Biochemist: How does a binder grip a mostly helical surface where hydrophobic side chains lie among charged ones, many of them acidic? That is the problem posed by this site on an ANTAR domain-containing protein from Cellulomonas pakistanensis.

The target sequence is: MTTPGPGADDRGDDREMWVLLEAQMERHATVNQAIGCLMARRGCDVDDALLILVEHCLHRHITIHEAATQALAGTV

The starting binder, a nanobody, is: DVQLQASGGGSVQAGGSLRLSCVASQNIDDFDFMGWYRQVPGSQRERVALISTHIINYAGSVEGRFTISRDNAKNSIYLQMNNLKPEDSAVYYCRALSEGVYWGQGTQVTVSS

A model of the two together, with the target as the first chain:
């Protein structure tokens, strides 16, 4: 006897939700990693690191995820 | 190394104005941010205002009363402080952020009731 999961439409919604959640978590993790990297490299706090990323976004016309990727690569 | 010299502090009565200046030893375009912080004895330094090429940011308690500006030709930033209140009394520090964090010496601002 198995414990049933949510209904069938929940299973389809769950798959789509998991895909969206995984994408959001990956973007969140990249930005958080970049913030930590900038804090360590520059000796600054979290607010400073976020502002560096936002300034870079505005300067280069890129997304926060792209700016974070560049920060992790050492170009910010 | 980076040197920052702040000036313009003093004593004024509430409602008065002061203008702080900070001169950097190098081209201020080299910094990601410059700004002003203040500290009351027994507390941590708090951010007052920041300026970069694309961003100006103020603490909520000073917005509408204080104005930060840059003069690249003089390697300087300024803080125009209007409608000063006793709670604005603090030591004000100039700060620059680039490959590291750099602090100037403090300048005392005292606002009397």
């Amino acid at each position: 006897m198995t414990t049933p999961g949510p209904g069938a439409d929940d299973r389809g919604d769950d798959r789509e939700m998991w895909v969206l959640l995984e994408a959001q978590m990956e973007r969140h993790a990249t930005v958080n990693q970049a913030i930590g990297c900038l804090m360590a490299r520059r000796g600054c706090d979290v607010d400073d690191a976020l502002l560096i990323l936002v300034e870079h976004c505005l300067h280069r016309h890129i997304t926060i995820h792209e700016a974070a990727t560049q920060a992790l690569a050492g170009t910010v | 190394d980076v040197q920052l010299q702040a000036s313009g502090g003093g004593s004024v009565q509430a409602g008065g104005s002061l203008r702080l200046s900070c001169v950097a030893s190098q081209n201020i375009d080299d910094f990601d941010f410059m700004g002003w912080y203040r500290q009351v004895p027994g507390s941590q330094r708090e951010r007052v205002a920041l300026i970069s090429t694309h961003i100006i940011n103020y603490a909520g308690s000073v917005e509408g009363r204080f104005t930060i500006s840059r003069d690249n030709a003089k390697n300087s930033i300024y803080l125009q402080m209007n409608n000063l209140k006793p709670e604005d009394s603090a030591v004000y520090y100039c700060r620059a952020l680039s490959e590291g964090v750099y602090w100037g010496q403090g300048t005392q601002v005292t606002v009397s009731s």

Structural biologist: It has to cover the nonpolar patches while leaving nearby charges with either a partner or access to water. All the structures and outcomes here are computed predictions about the interface, not measurements. Numbering runs sequentially along each chain, without an antibody scheme, and each step edits the best design so far, which we call the reference.

Biochemist: The first step is R95→Y in CDR3, where the arginine forms a salt bridge with target D48. What happens?

Structural biologist: Predicted affinity falls sharply, so R95 stays. The variant cannot be placed reliably on the target, which leaves the tyrosine's contacts unknown. A neutral ring cannot replace a charge pair, and that is probably the cost.

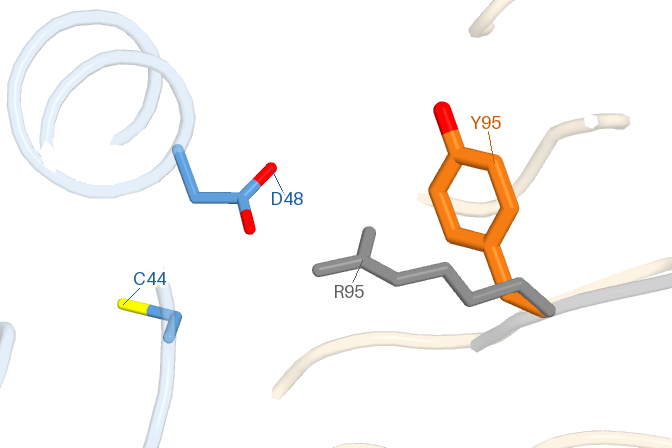
R95→Y overlaid on the earlier design's pose near target C44 and D48, with the old side chain gray, the new one orange and target residues blue. These views use one predicted model apiece and draw its polar contacts as dashes; the text follows the consensus of the predictions, so the two can differ.

Biochemist: What about G100→R, also in CDR3? The glycine only grazes target R42.

Structural biologist: Predicted binding is essentially unchanged, and the edit is not kept. The arginine also just brushes R42, so its added length and charge appear to find no partner.

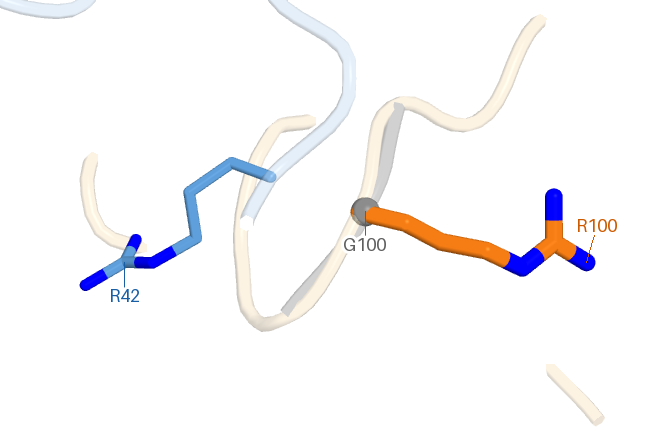
G100→R in the binder, beside target R42.

Biochemist: In CDR2, H54 makes a backbone hydrogen bond with target E55 and rests against E55, L58 and H59. How does H54→M fare?

Structural biologist: It comes out behind in the prediction, and H54 remains. Methionine lies against the same residues, but the hydrogen bond disappears. The side chain may influence how the backbone sits, so covering the same surface seems insufficient.

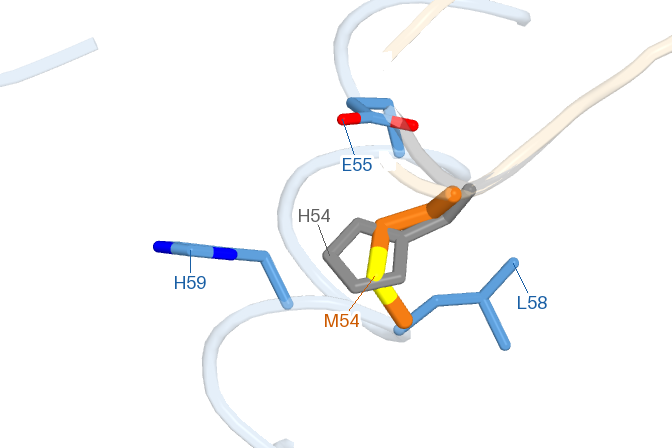
H54→M with target E55, L58 and H59.

Biochemist: F33 in CDR1 lies against target L51, I52 and E55. What does F33→I do?

Structural biologist: Predicted affinity holds about level, so the reference stands. Isoleucine touches target D48 and L51. Binder R47 gains a salt bridge with target D47, and binder T53 and I55 gain backbone hydrogen bonds to target E55. Meanwhile, binder H54 and I55 lose their packing against target H59 and E55, respectively. The gains and losses may cancel.

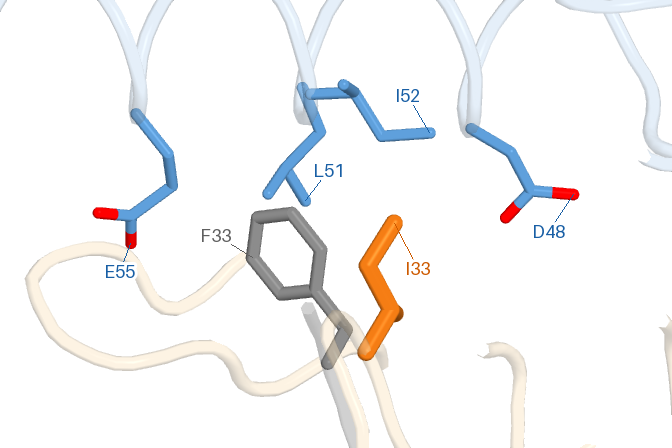
F33→I among target D48, L51, I52 and E55.

Biochemist: Its neighbor D32 forms a salt bridge with target R42 and touches target I52. And with D32→Y?

Structural biologist: Predicted binding is reduced, and the aspartate stays. Tyrosine leans on target R42, I52 and V76, but the salt bridge is gone. Broader contact apparently does not repay the lost charge pair.

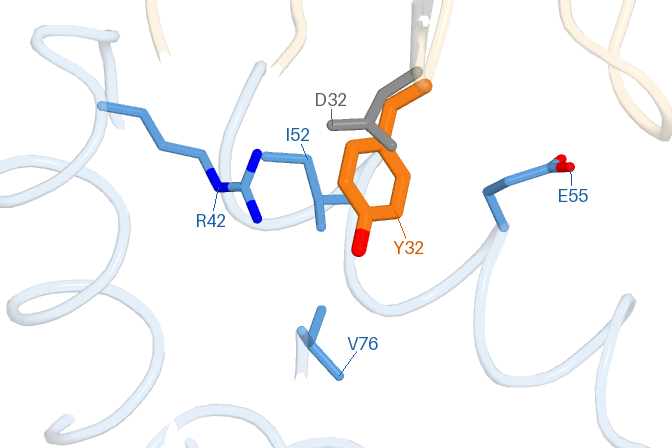
D32→Y with target R42, I52, E55 and V76.

Biochemist: The next step is F33→H, replacing the phenylalanine that contacts target L51, I52 and E55. What is the result?

Structural biologist: Predicted affinity rises, and this becomes the reference. Histidine sits against target D48 and L51 and hydrogen-bonds to D48. Binder R47 gains a salt bridge with target D47, and binder I55 reaches target L51. Since isoleucine at position 33 also brings that salt bridge without a net benefit, the hydrogen bond to D48 is the likelier explanation.

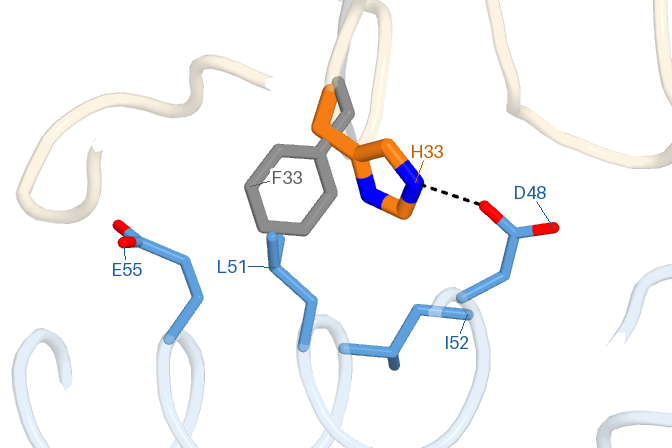
F33→H among target D48, L51, I52 and E55.

Biochemist: N57 in CDR2 has no consistent contact with the target. How does N57→Q compare?

Structural biologist: The two are about even in the prediction, so N57 is retained. Glutamine, longer by a methylene, only skims target L51, presumably too lightly to matter.

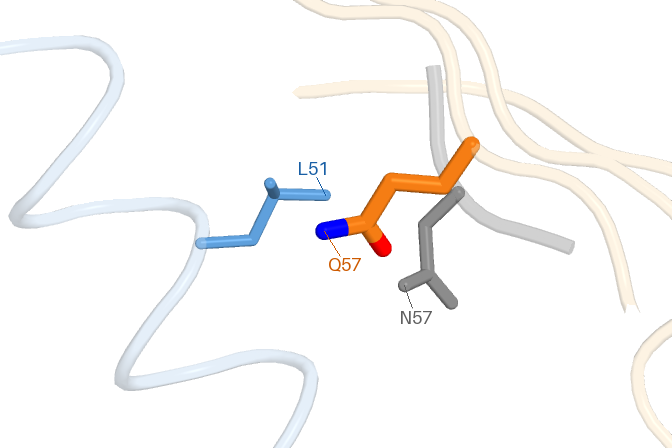
N57→Q near target L51.

Biochemist: V101 in CDR3 rests on C44, in a target loop. What follows from V101→F?

Structural biologist: Predicted affinity falls, and valine is kept. The ring covers target G43 and C44, but binder L97 loses contact with target I52. Extra bulk here may shift the way the rest of CDR3 meets the helix.

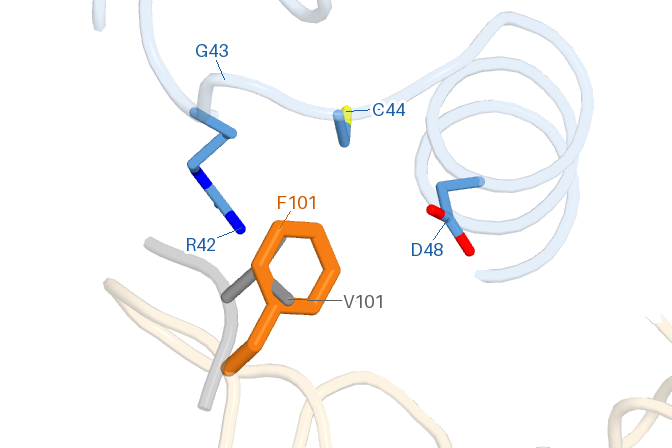
V101→F with target R42, G43, C44 and D48.

Biochemist: E99 in CDR3 makes only glancing contact with target R41 and R42. What about E99→D?

Structural biologist: There is no appreciable change in predicted binding, and E99 stays. Aspartate has the same charge and the same marginal contacts, which suggests that the acid's length matters little here.

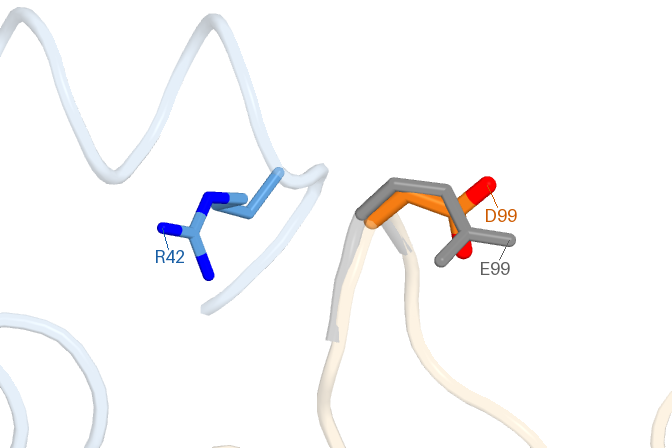
E99→D beside target R42.

Biochemist: Binder S52, in CDR2, touches target E55 and hydrogen-bonds to it. How does S52→F turn out?

Structural biologist: It comes out far behind in the prediction and is dropped. Phenylalanine contacts target L51, I52 and E55, without serine's hydrogen bond. Binder H33 gains contact with target I52, binder N57 with target L51, and binder I55 adds a backbone hydrogen bond to target E55. However, binder H33 and L50 both leave target L51, and binder D32 leaves target I52. The ring seems to wedge in and displace existing packing.

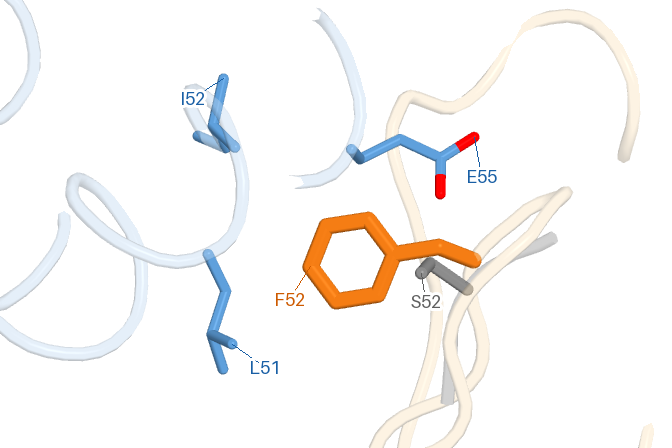
Binder S52→F with target L51, I52 and E55.

Biochemist: And S52→G, at the same serine with its hydrogen bond to target E55?

Structural biologist: Predicted binding is improved, so G52 joins H33 in the reference. Glycine itself scarcely meets E55, but binder T53 gains a backbone hydrogen bond to it. Binder L50 now reaches target D47, and framework Y37 hydrogen-bonds to target D45. Taken with the phenylalanine result, this suggests a tight spot where removing the side chain lets other residues settle closer.

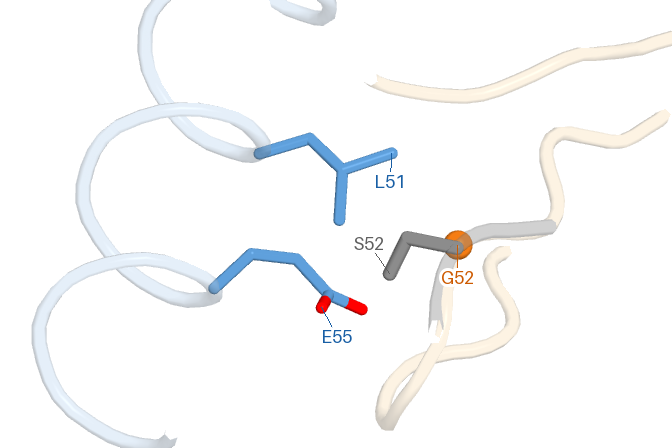
S52→G near target L51 and E55.

Biochemist: In this reference, binder D32 still has its salt bridge with target R42. What does D32→V give?

Structural biologist: A fall in predicted affinity, so D32 remains. Valine touches target I52 and offers R42 no charge partner. Both a large and a small neutral replacement trail aspartate, which points to the charge as the useful feature.

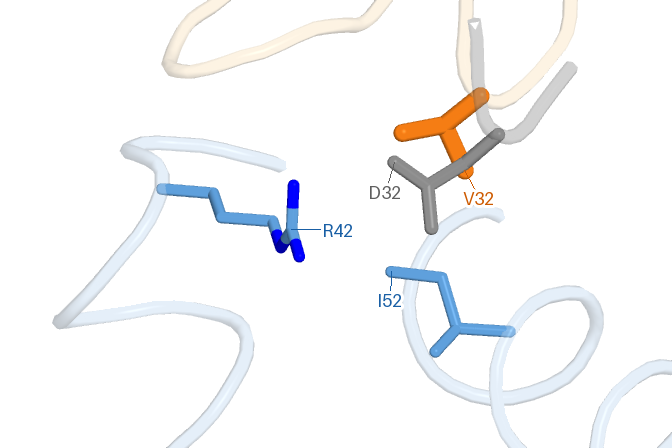
D32→V with target R42 and I52.

Biochemist: Binder H33 hydrogen-bonds to target D48 and lies against D48 and L51. What happens with H33→V?

Structural biologist: Predicted binding is greatly reduced, and histidine stays. Valine keeps the contact with L51 but loses D48, while binder L97 comes away from target I52. This fits a need for a polar partner for D48, though the disturbed packing may contribute too.

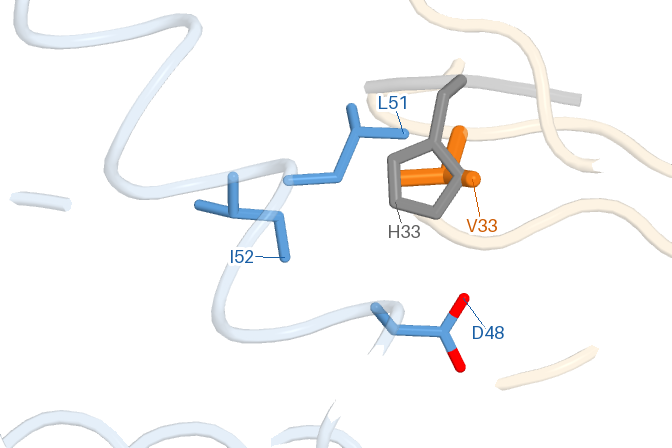
H33→V with target D48, L51 and I52.

Biochemist: Next is G100→R on the current reference, where the glycine is still at the fringe of target R42. How does it compare?

Structural biologist: It comes out ahead in the prediction, and R100 is carried forward. The arginine still only brushes R42, so the contacts do not explain the gain. The same edit makes no real difference before H33 and G52 are present, so its effect may depend on that background.

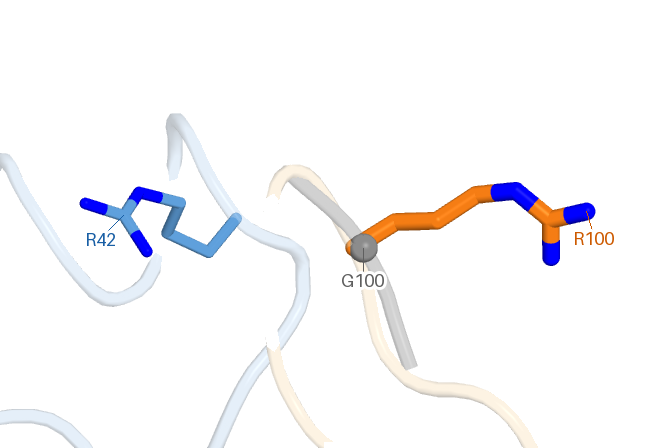
G100→R in the binder carrying H33 and G52, beside target R42.

Biochemist: L97 in CDR3 nestles against target D48 and I52. What is the effect of L97→G?

Structural biologist: Predicted affinity falls steeply, and leucine is retained. No dependable bound arrangement emerges, so new contacts cannot be assigned. Glycine removes a hydrophobic side chain and can loosen the loop, and either could be responsible.

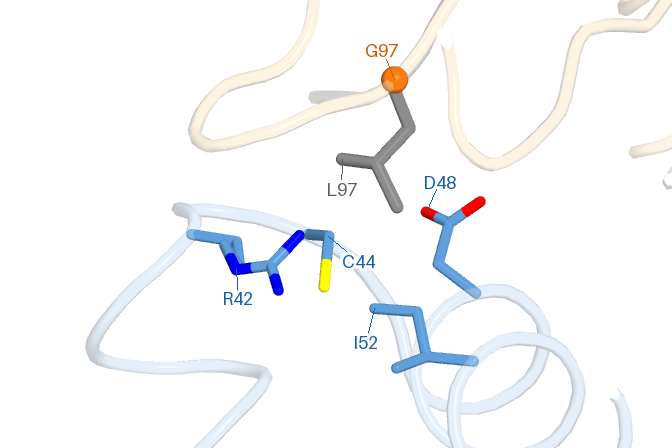
L97→G overlaid on the earlier design's pose, with target R42, C44, D48 and I52.

Biochemist: Next to it, binder S98 has a backbone hydrogen bond with target R42. What about S98→W?

Structural biologist: That variant is behind in the prediction, so serine stays. Tryptophan preserves the backbone bond and adds no steady contact, leaving the cause unclear. Its bulk may simply be awkward for the loop.

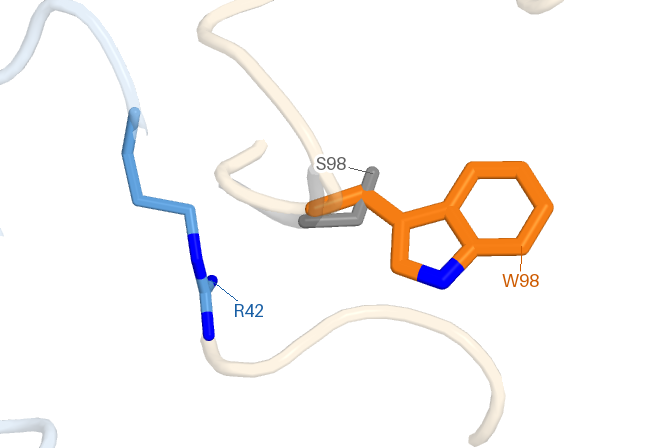
S98→W beside target R42.

Biochemist: And L97→F, replacing the leucine that meets target D48 and I52?

Structural biologist: Predicted binding is reduced by a wide margin, and L97 remains. Phenylalanine contacts target R42 and C44 instead. Binder V101 loses its contact with C44, and binder H54 loses a hydrogen bond to target E55. With both glycine and phenylalanine far behind, leucine's size and shape seem to matter more than hydrophobicity alone.

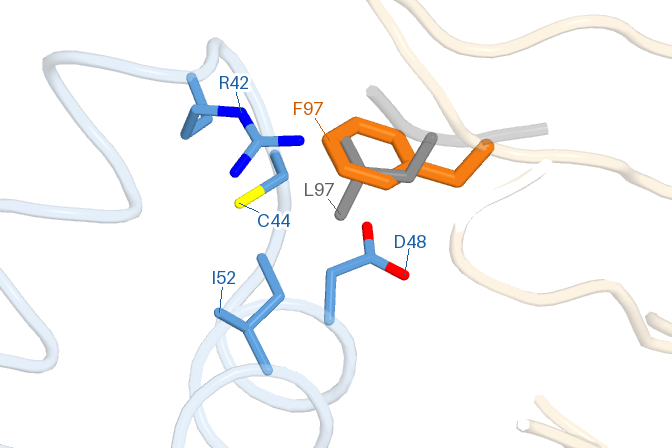
L97→F with target R42, C44, D48 and I52.

Biochemist: Which design is best overall?

Structural biologist: The one carrying F33→H, S52→G and G100→R. It comes out far ahead of the starting nanobody in the prediction, and its interface is modelled with confidence.

Its sequence is: DVQLQASGGGSVQAGGSLRLSCVASQNIDDFDHMGWYRQVPGSQRERVALIGTHIINYAGSVEGRFTISRDNAKNSIYLQMNNLKPEDSAVYYCRALSERVYWGQGTQVTVSS

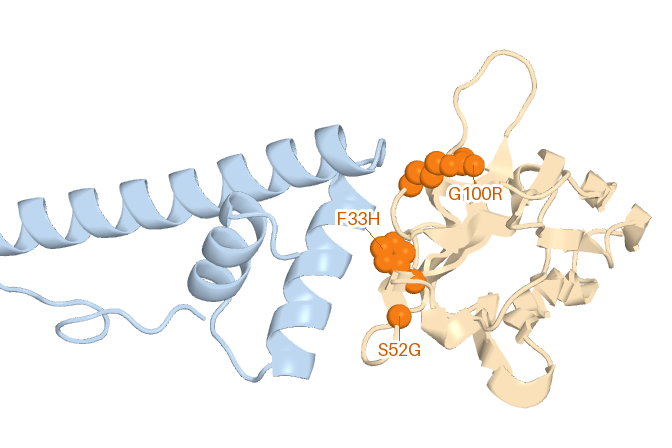
The final complex, with the target pale blue, the binder pale orange and side chains that differ from the start as orange spheres.

Biochemist: So what does this target want from a binder?

Structural biologist: The predictions favor partners for its charges, arranged around closely fitted nonpolar contacts. On the binder, that means a positive R95 for target D45 and D48, a hydrogen-bonding H33 for target D48, and an acidic D32 for target R42. Framework Y37 and R47 also engage target D45 and D47, though no edit tests them.

In CDR3, they favor leucine at 97 against target D48 and I52, a compact valine at 101 against target C44, and serine over tryptophan at 98. Arginine at 100 is preferred in the later background, for no evident structural reason. In CDR2, they favor glycine at 52 and histidine at 54, with binder T53, H54 and I55 making backbone hydrogen bonds to target E55. Binder L50 and I55, both unedited, together cover target L51, V54 and L58.

Conservative edits at the peripheral binder positions 57 and 99 change little. What the predictions advise against is removing the charge at binder 32 or 95, giving up the histidines at 33 and 54, stripping the side chain from 97, or putting large aromatic rings at 52, 97, 98 or 101.